An antibody Fv against a lipocalin-like protein from Bacteroidota

One glutamate stands out on this lipocalin-like domain-containing protein from Bacteroidota. It sits on a strand, among other acidic residues and near exposed leucines, and the starting antibody surrounds it with positive charge.

The target: MKKSFFSLPLLLAALSFTACKKDPTFEERIVGEWRSVNVKLNDNDVTSYFSLDLELQSDKDFKATLNTVNLVTGKSETTNPRGEWEADNASQEFDLTYSDTGETETYEVLEFTGEEMIVETLQGNDIIEITFERVDE

The starting Fv: VH: EVQLVQSGAEVKKPGESLKISCKGSGYTSDYVIMGWVRQMPGKGLEWMGFIKMRSLRTNYAPSFQGQVTISADKSISTAYLQWSSLKASDTAMYYCARHERGRKGSAYESWGQGTLVTVSS VL: DIQMTQSPSSLSASVGDRVTITCRASQSVSNKLAWYQQKPGKAPKLLIYAASSLQSGVPSRFSGSGSGTDFTLTISSLQPEDFATYYCQQSYEAPLTFGQGTKVEIK

In silico complex, binder last:
Amino acid sequence: MKKSFFSLPLLLAALSFTACKKDPTFEERIVGEWRSVNVKLNDNDVTSYFSLDLELQSDKDFKATLNTVNLVTGKSETTNPRGEWEADNASQEFDLTYSDTGETETYEVLEFTGEEMIVETLQGNDIIEITFERVDE
Amino acid sequence: EVQLVQSGAEVKKPGESLKISCKGSGYTSDYVIMGWVRQMPGKGLEWMGFIKMRSLRTNYAPSFQGQVTISADKSISTAYLQWSSLKASDTAMYYCARHERGRKGSAYESWGQGTLVTVSS
Amino acid sequence: DIQMTQSPSSLSASVGDRVTITCRASQSVSNKLAWYQQKPGKAPKLLIYAASSLQSGVPSRFSGSGSGTDFTLTISSLQPEDFATYYCQQSYEAPLTFGQGTKVEIK
């Protein structure tokens, strides 16, 4: 019975099993637009003096809008940093590498619900925690 | 020079607890991730989990979740691997390995010398 | 979990031979692939990271290639000190799984 040794249904069943959808990775899930809703500097709420809109694009480019207020002068400043980003699925961290300076900042994701992302980064000796909400559009 | 120095070999009986250590030196990065790797006698390398030395957050391989505890004291750059109740099947060499988060990828660039744990009645 | 399968499990070669070891991932790991060398009684040593980047202090006879699911470690001219077991490891997602190892013996 030569036909029984080359069963097509068994091969198709194996292919069907291997075609099951996999849950998206951390890297895939953080793609999108994020708006800061809370900013802490060394546990002090500084949201009134800092806001950050961050776009993590699927092509690994990022664009951001950073608004700051000088605490002494009261002057506002807006900058639009940009560059490339990369994530680490295992550690749930992402890096921003700035096009103008080549500098890299690492953000550890402390909590992630898909719609909210809480991140932490260091600036010298300062600890910055940012709560982002996903911009739905 | 980066160094990871592990605590000495251990001979234990089933049911005993154990905590082994891995002390790092020769680096100043805040973004160190310390991994633990098991090698059973005559077998290959098995990833057990890691700890982020900055945040102390951990990640475990499923087969080791609930079987061991990974912890650290970042003030002395030391990571720990701990069993509350050893089994004979825990007999193995245990390595710590260091990864620095950033542009170098996620490879273990530095390894401890290993701690041999022998569990026998 | 991502399974890593190395080929061959062992091989014997002469000094000066070109040696090729392959590693296959059960799903894409991008370039998040490392190669390690382990000699008997010693800790593993990093050779290659990010699939093809040579670690500092590693001889240039070692090279890595591939991306996605299929990766290769090549030793262009085997030396007596290269007698060891070689492991691949993916770091694309946890658990950070190793291949089962390839033992290289000198004839």

Every structure and binding outcome here is a computer prediction, not a measurement. Antibody residues carry H: or L: for the heavy or light chain, and unprefixed residues, such as that glutamate, Glu108, are the target's. Numbering is sequential along each chain. Each step is compared with the parent, the best design so far.

The first step is H:R103K, in CDR-H3, where the arginine hydrogen-bonds to Thr97. Is the prediction better, worse or a tie? A tie, so the parent stays. The lysine finds no lasting partner, and the pose shifts, trading some contacts for others. The bond to Thr97 seems dispensable.

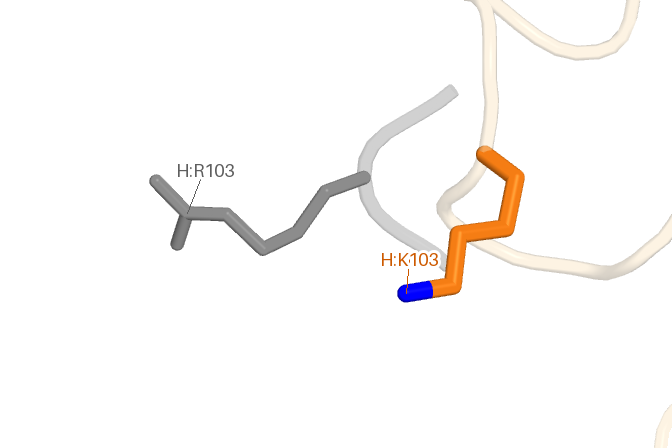
H:R103K, with the old binder laid onto the new pose and no target residue near enough to draw; close-ups show old side chains in gray, new ones in orange and target residues in blue. In every panel, a dashed line is a polar contact in that particular model; some don't hold up in repeat predictions, and the text doesn't count them.

Next come H:Y31F and L:A94L. In CDR-H1, H:Tyr31 rests against Thr106 and Leu122 and hydrogen-bonds to the Leu122 backbone, while L:Ala94 in CDR-L3 grazes Ala90. What do these mutations do to the predicted strength of the complex? They weaken it, and no reliable pose emerges. The missing hydroxyl could be responsible, but so could crowding by the leucine.

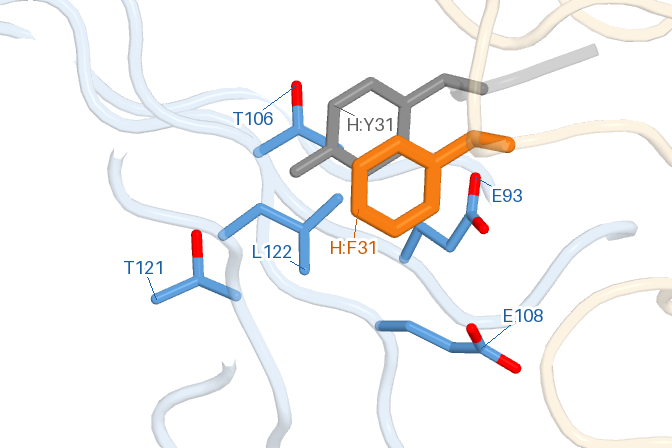
H:Y31F beside Glu93, Thr106, Glu108 and Leu122.

Now take H:R101I with L:S91M. H:Arg101 in CDR-H3 forms salt bridges with Asp88, Glu93 and Asp95, whereas L:Ser91 has no steady partner. Is this an improvement in predicted binding? No, a large regression, with the antibody's placement left uncertain. An isoleucine cannot compensate that cluster of negative charge, which is the likely cause, though the methionine may contribute.

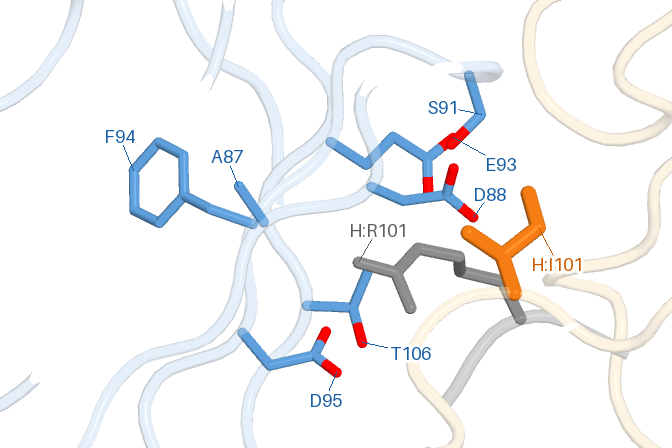
H:R101I near Asp88, Glu93 and Asp95.

The following step pairs H:R57I with H:G102K. H:Arg57 in CDR-H2 makes a salt bridge with Glu108, lies against Leu110 and hydrogen-bonds to its backbone; H:Gly102 only brushes Asp95. Would you expect a stronger or weaker binder? Stronger, by the prediction, and this becomes the parent. The isoleucine keeps the Leu110 contact, and the lysine holds nothing steadily. Elsewhere, H:Arg54 reaches Ile127 but loses its bridge to Glu108, and L:Glu93 loses its bridge to Lys22. A hydrophobic partner may suit Leu110, or the lysine may help from a distance on this acidic surface; the step cannot separate them.

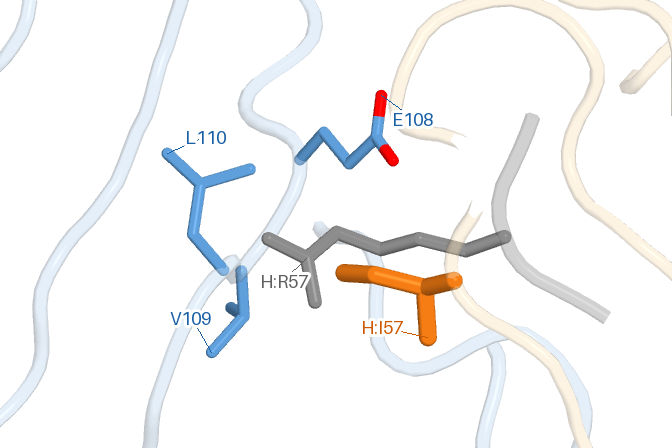
H:R57I beside Glu108, Val109 and Leu110.

Consider H:R54S with H:R101K. H:Arg54 in CDR-H2 pairs with Glu120 and leans on Leu122 and Ile127, and H:Arg101 bridges Glu93 and Asp95. Better, worse or a tie? The prediction is worse. The serine hydrogen-bonds to Glu108 but keeps none of the arginine's contacts, the lysine holds Glu93 without Asp95, and H:Asp30 leaves Leu122. Both replacements give up a salt bridge, so either could explain the decline.

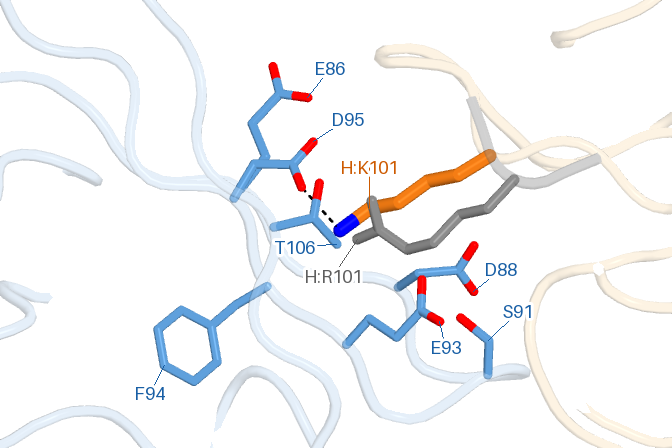
H:R101K near Asp88, Glu93 and Asp95.

Then come H:F50L and H:R103N. H:Phe50 in CDR-H2 sits against Ala90, in a target loop, and H:Arg103 has no stable contact in this parent. What happens to the modelled strength of the complex? It falls. The leucine still meets Ala90, the asparagine skims Asp95, and polar contacts even appear with Ala90, Glu86 and Lys22. These contacts do not explain the loss, though a smaller side chain or less positive charge might.

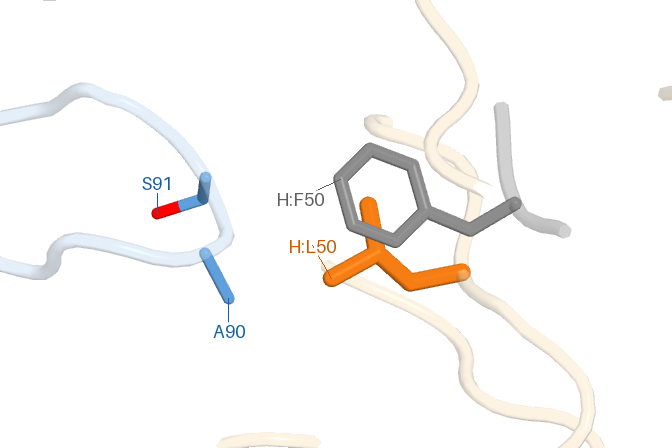
H:F50L beside Ala90 and Ser91.

H:R54K comes alone, keeping the charge of the arginine that touches Glu120, Leu122 and Ile127. Does predicted binding improve? No, it regresses sharply, and the complex has no trustworthy arrangement. Charge alone is evidently insufficient here. Arginine's longer reach and flat guanidinium group probably let it pair with a carboxylate while lying against hydrophobic neighbors.

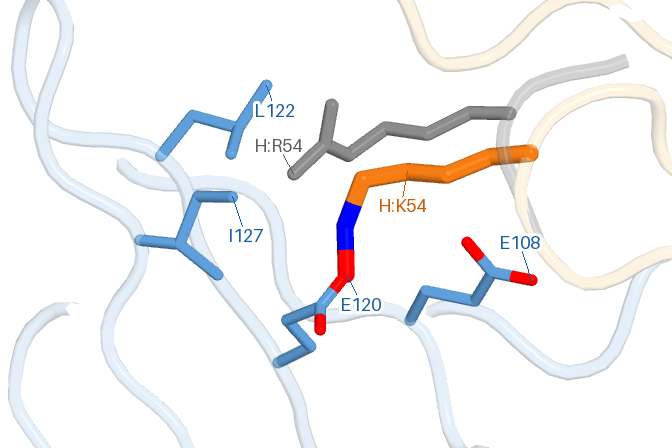
H:R54K among Glu108, Glu120, Leu122 and Ile127.

Suppose we make H:Y31L and L:A94G, replacing the tyrosine that covers Thr106 and Leu122 and the alanine at the edge of Ala90. Is the modelled binder stronger or weaker? Weaker. The leucine hardly reaches Leu122 and loses Thr106, while the glycine stays lightly in touch with Ala90. New contacts with Ser91 and Glu86 do not compensate. Tyrosine's ring and hydroxyl may both be useful, but each test of it also changes L:Ala94.

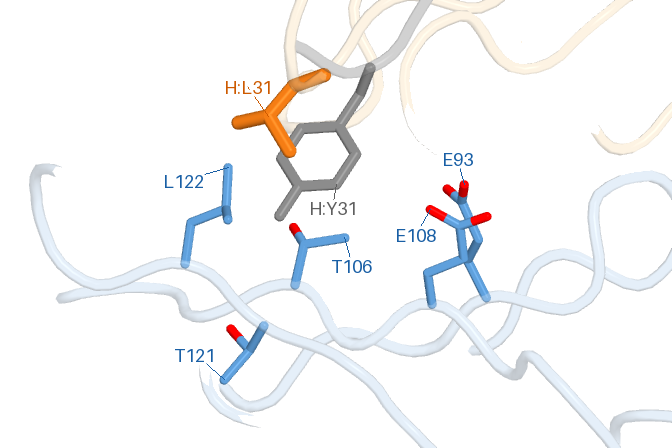
H:Y31L near Thr106, Glu108 and Leu122.

Another step combines H:I57F and L:S91G. H:Ile57 rests on Leu110, and L:Ser91 just brushes Ala90. Which is predicted: better, worse or a tie? Far worse. The phenylalanine has no lasting hold on the target, while the glycine remains near Ala90. A rigid ring may fit poorly where both arginine and isoleucine reach Leu110, although the glycine could also loosen CDR-L3.

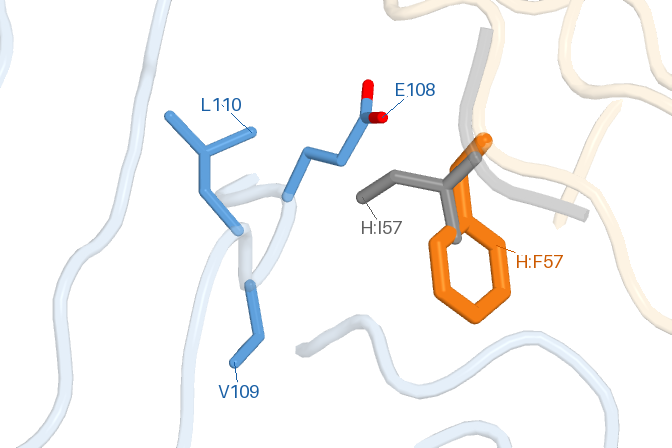
H:I57F near Glu108, Val109 and Leu110.

H:R54V, on its own, puts a small hydrophobic residue in place of the arginine spanning Glu120, Leu122 and Ile127. What does it do to the computed strength of the complex? It weakens it. Valine keeps Leu122 but loses Glu120 and Ile127, despite a new hydrogen bond from H:Tyr31 to the Thr106 backbone. Taken with the lysine result, this suggests that neither hydrophobic contact nor charge alone replaces arginine.

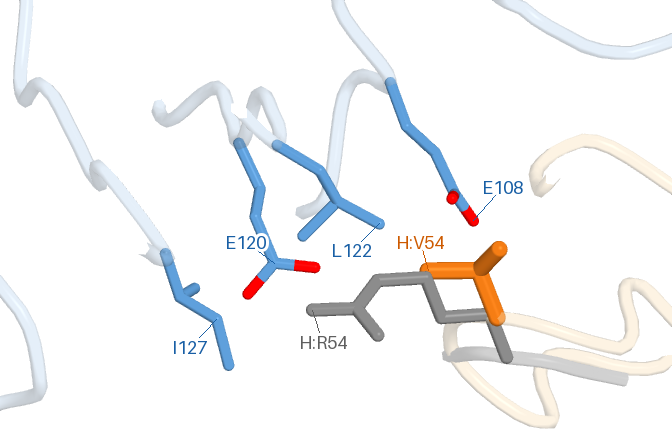
H:R54V among Glu108, Glu120, Leu122 and Ile127.

Now try H:I33L with L:Y92H. H:Ile33 in CDR-H1 grazes Ser91; L:Tyr92 in CDR-L3 lies against Thr25 and makes a backbone hydrogen bond to Asn89. Is predicted binding improved? No, it regresses. The leucine meets Ser91 more fully and the histidine keeps the backbone bond, but the Thr25 contact goes, as does that between H:Arg54 and Ile127. The smaller ring may fall short of Thr25, though the leucine cannot be excluded as the cause.

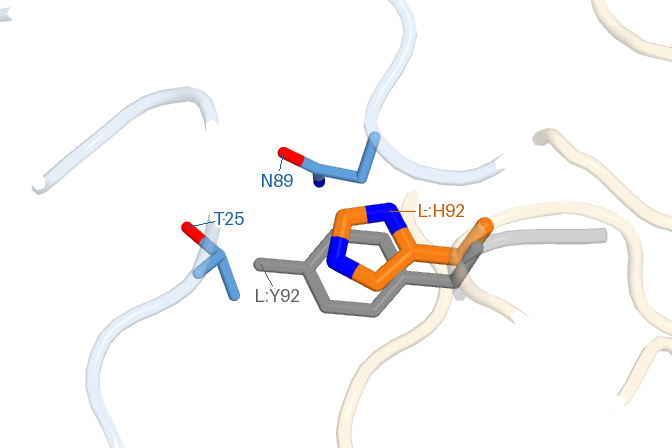
L:Y92H beside Thr25 and Asn89.

H:S55I replaces a CDR-H2 serine that hydrogen-bonds to Glu108. Would the result be a stronger or weaker binder? The prediction is stronger, and this is the new parent. The isoleucine nestles against Glu108 and Leu110. H:Tyr31 also meets Glu108, and H:Arg54 regains its bridge to that glutamate while leaving Ile127. This mutation earns the credit alone: covering nonpolar surface is probably worth more than the serine's bond, provided nearby positive groups still satisfy the carboxylate.

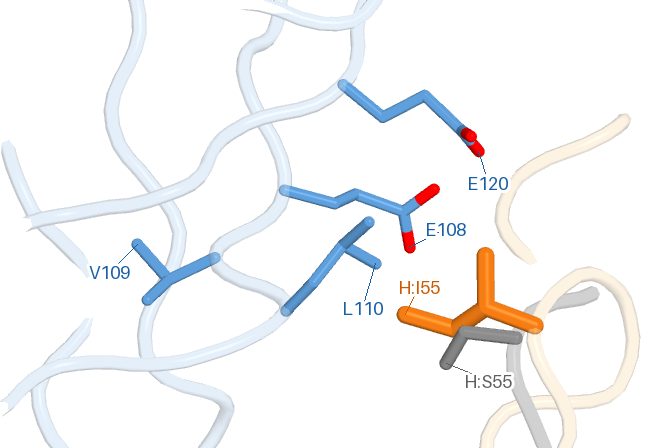
H:S55I beside Glu108, Leu110 and Glu120.

Next are H:K52T and H:R54Y, both in CDR-H2. H:Lys52 bridges Glu93 and Glu108 and hydrogen-bonds to the Ser91 backbone; H:Arg54 bridges Glu108 and Glu120 and touches Leu122. Is the computed result better, worse or a tie? Far worse, with no dependable model of the complex. Removing both charges probably leaves these glutamates uncompensated, but we cannot divide the blame.

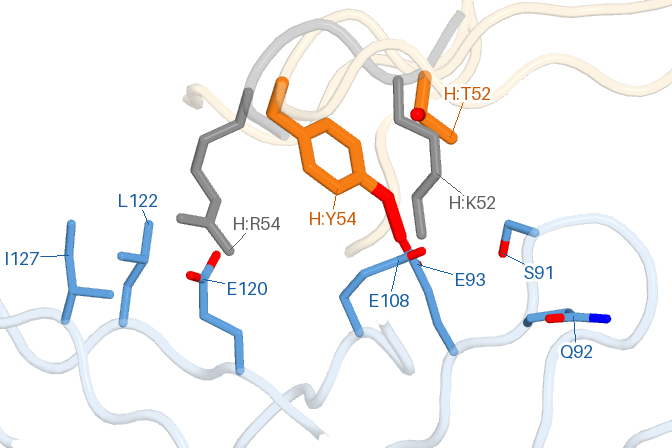
H:K52T and H:R54Y near Glu93, Glu108, Glu120 and Leu122.

Take H:K104G with L:E93V. H:Lys104 in CDR-H3 has no steady partner, and L:Glu93 in CDR-L3 only skims Thr25, Asn89 and Ala90. What do they do to the predicted strength of the complex? They strengthen it, and both are carried forward. The valine settles against Asn89 and the glycine brushes Glu86. H:Arg101 gains contact with Asp88, and H:Tyr31 hydrogen-bonds to the Thr106 backbone. Shedding an unpaired acid near an acidic target may help, as may a more flexible CDR-H3; neither mutation is tested alone.

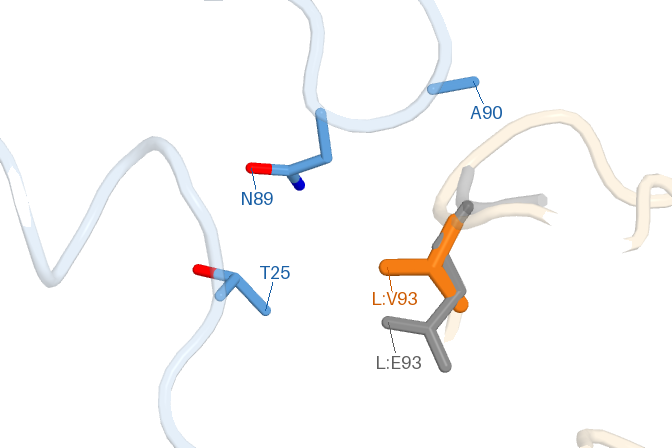
L:E93V beside Thr25, Asn89 and Ala90.

Now consider H:R101K with L:V93E. The arginine lies against Asp88 and bridges Glu93 and Asp95, and the valine rests on Asn89. Is this an improvement in modelled binding? No, a regression. The lysine keeps the salt bridges but loses Asp88, and the restored glutamate makes only glancing contacts again. Arginine's broader head may cover the acidic cluster better, but the reversal on the light chain could equally account for the result.

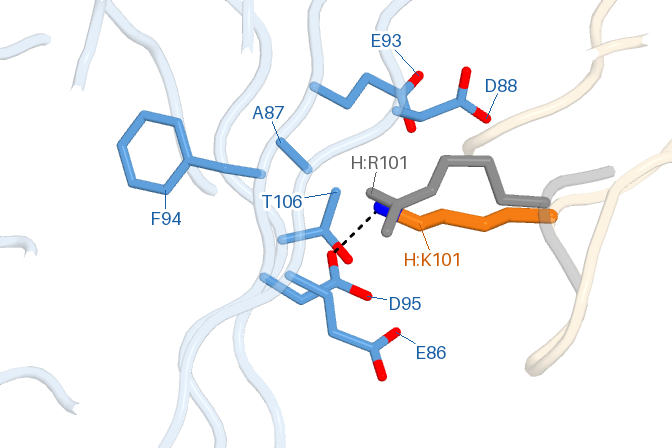
H:R101K near Asp88, Glu93 and Asp95.

The best design overall carries H:S55I, H:R57I, H:G102K, H:K104G and L:E93V. It is predicted to bind far better than the starting Fv, and its modelled interface is confident.

Its sequence: VH: EVQLVQSGAEVKKPGESLKISCKGSGYTSDYVIMGWVRQMPGKGLEWMGFIKMRILITNYAPSFQGQVTISADKSISTAYLQWSSLKASDTAMYYCARHERKRGGSAYESWGQGTLVTVSS VL: DIQMTQSPSSLSASVGDRVTITCRASQSVSNKLAWYQQKPGKAPKLLIYAASSLQSGVPSRFSGSGSGTDFTLTISSLQPEDFATYYCQQSYVAPLTFGQGTKVEIK

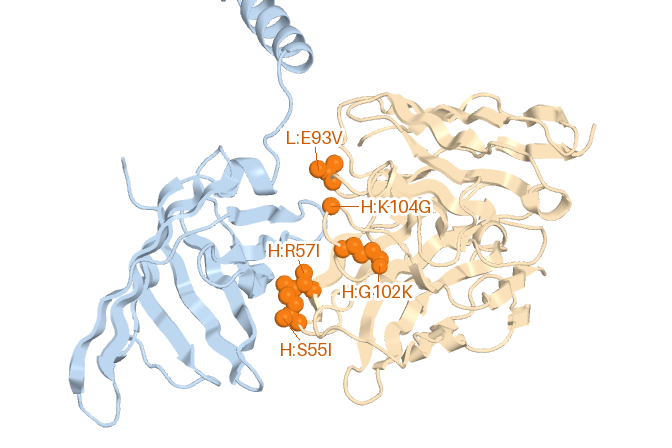
The final complex, with the target in pale blue, the binder in pale orange and side chains that differ from the start as orange spheres.

What does this target want? The predictions favor positive side chains that reach its acidic strands: H:Lys52 for Glu93 and Glu108, H:Arg54 for Glu108 and Glu120, and H:Arg101 for Asp88, Glu93 and Asp95. The case for arginine specifically is clearest at H:54. Beside these charges, they favor branched hydrophobic residues, with H:Ile55 and H:Ile57 covering Leu110 and L:Val93 meeting Asn89. The favored designs also retain H:Tyr31 against Thr106 and Leu122, H:Phe50 against Ala90 and L:Tyr92 against Thr25, although these aromatics are tested only in paired steps.

The predictions argue against stripping the central positive charges or assuming that lysine can stand in for arginine. More tentatively, they disfavor a phenylalanine at H:57 and an acid at L:93. Polar contacts at the rim, such as those to Thr97 and Lys22, appear expendable.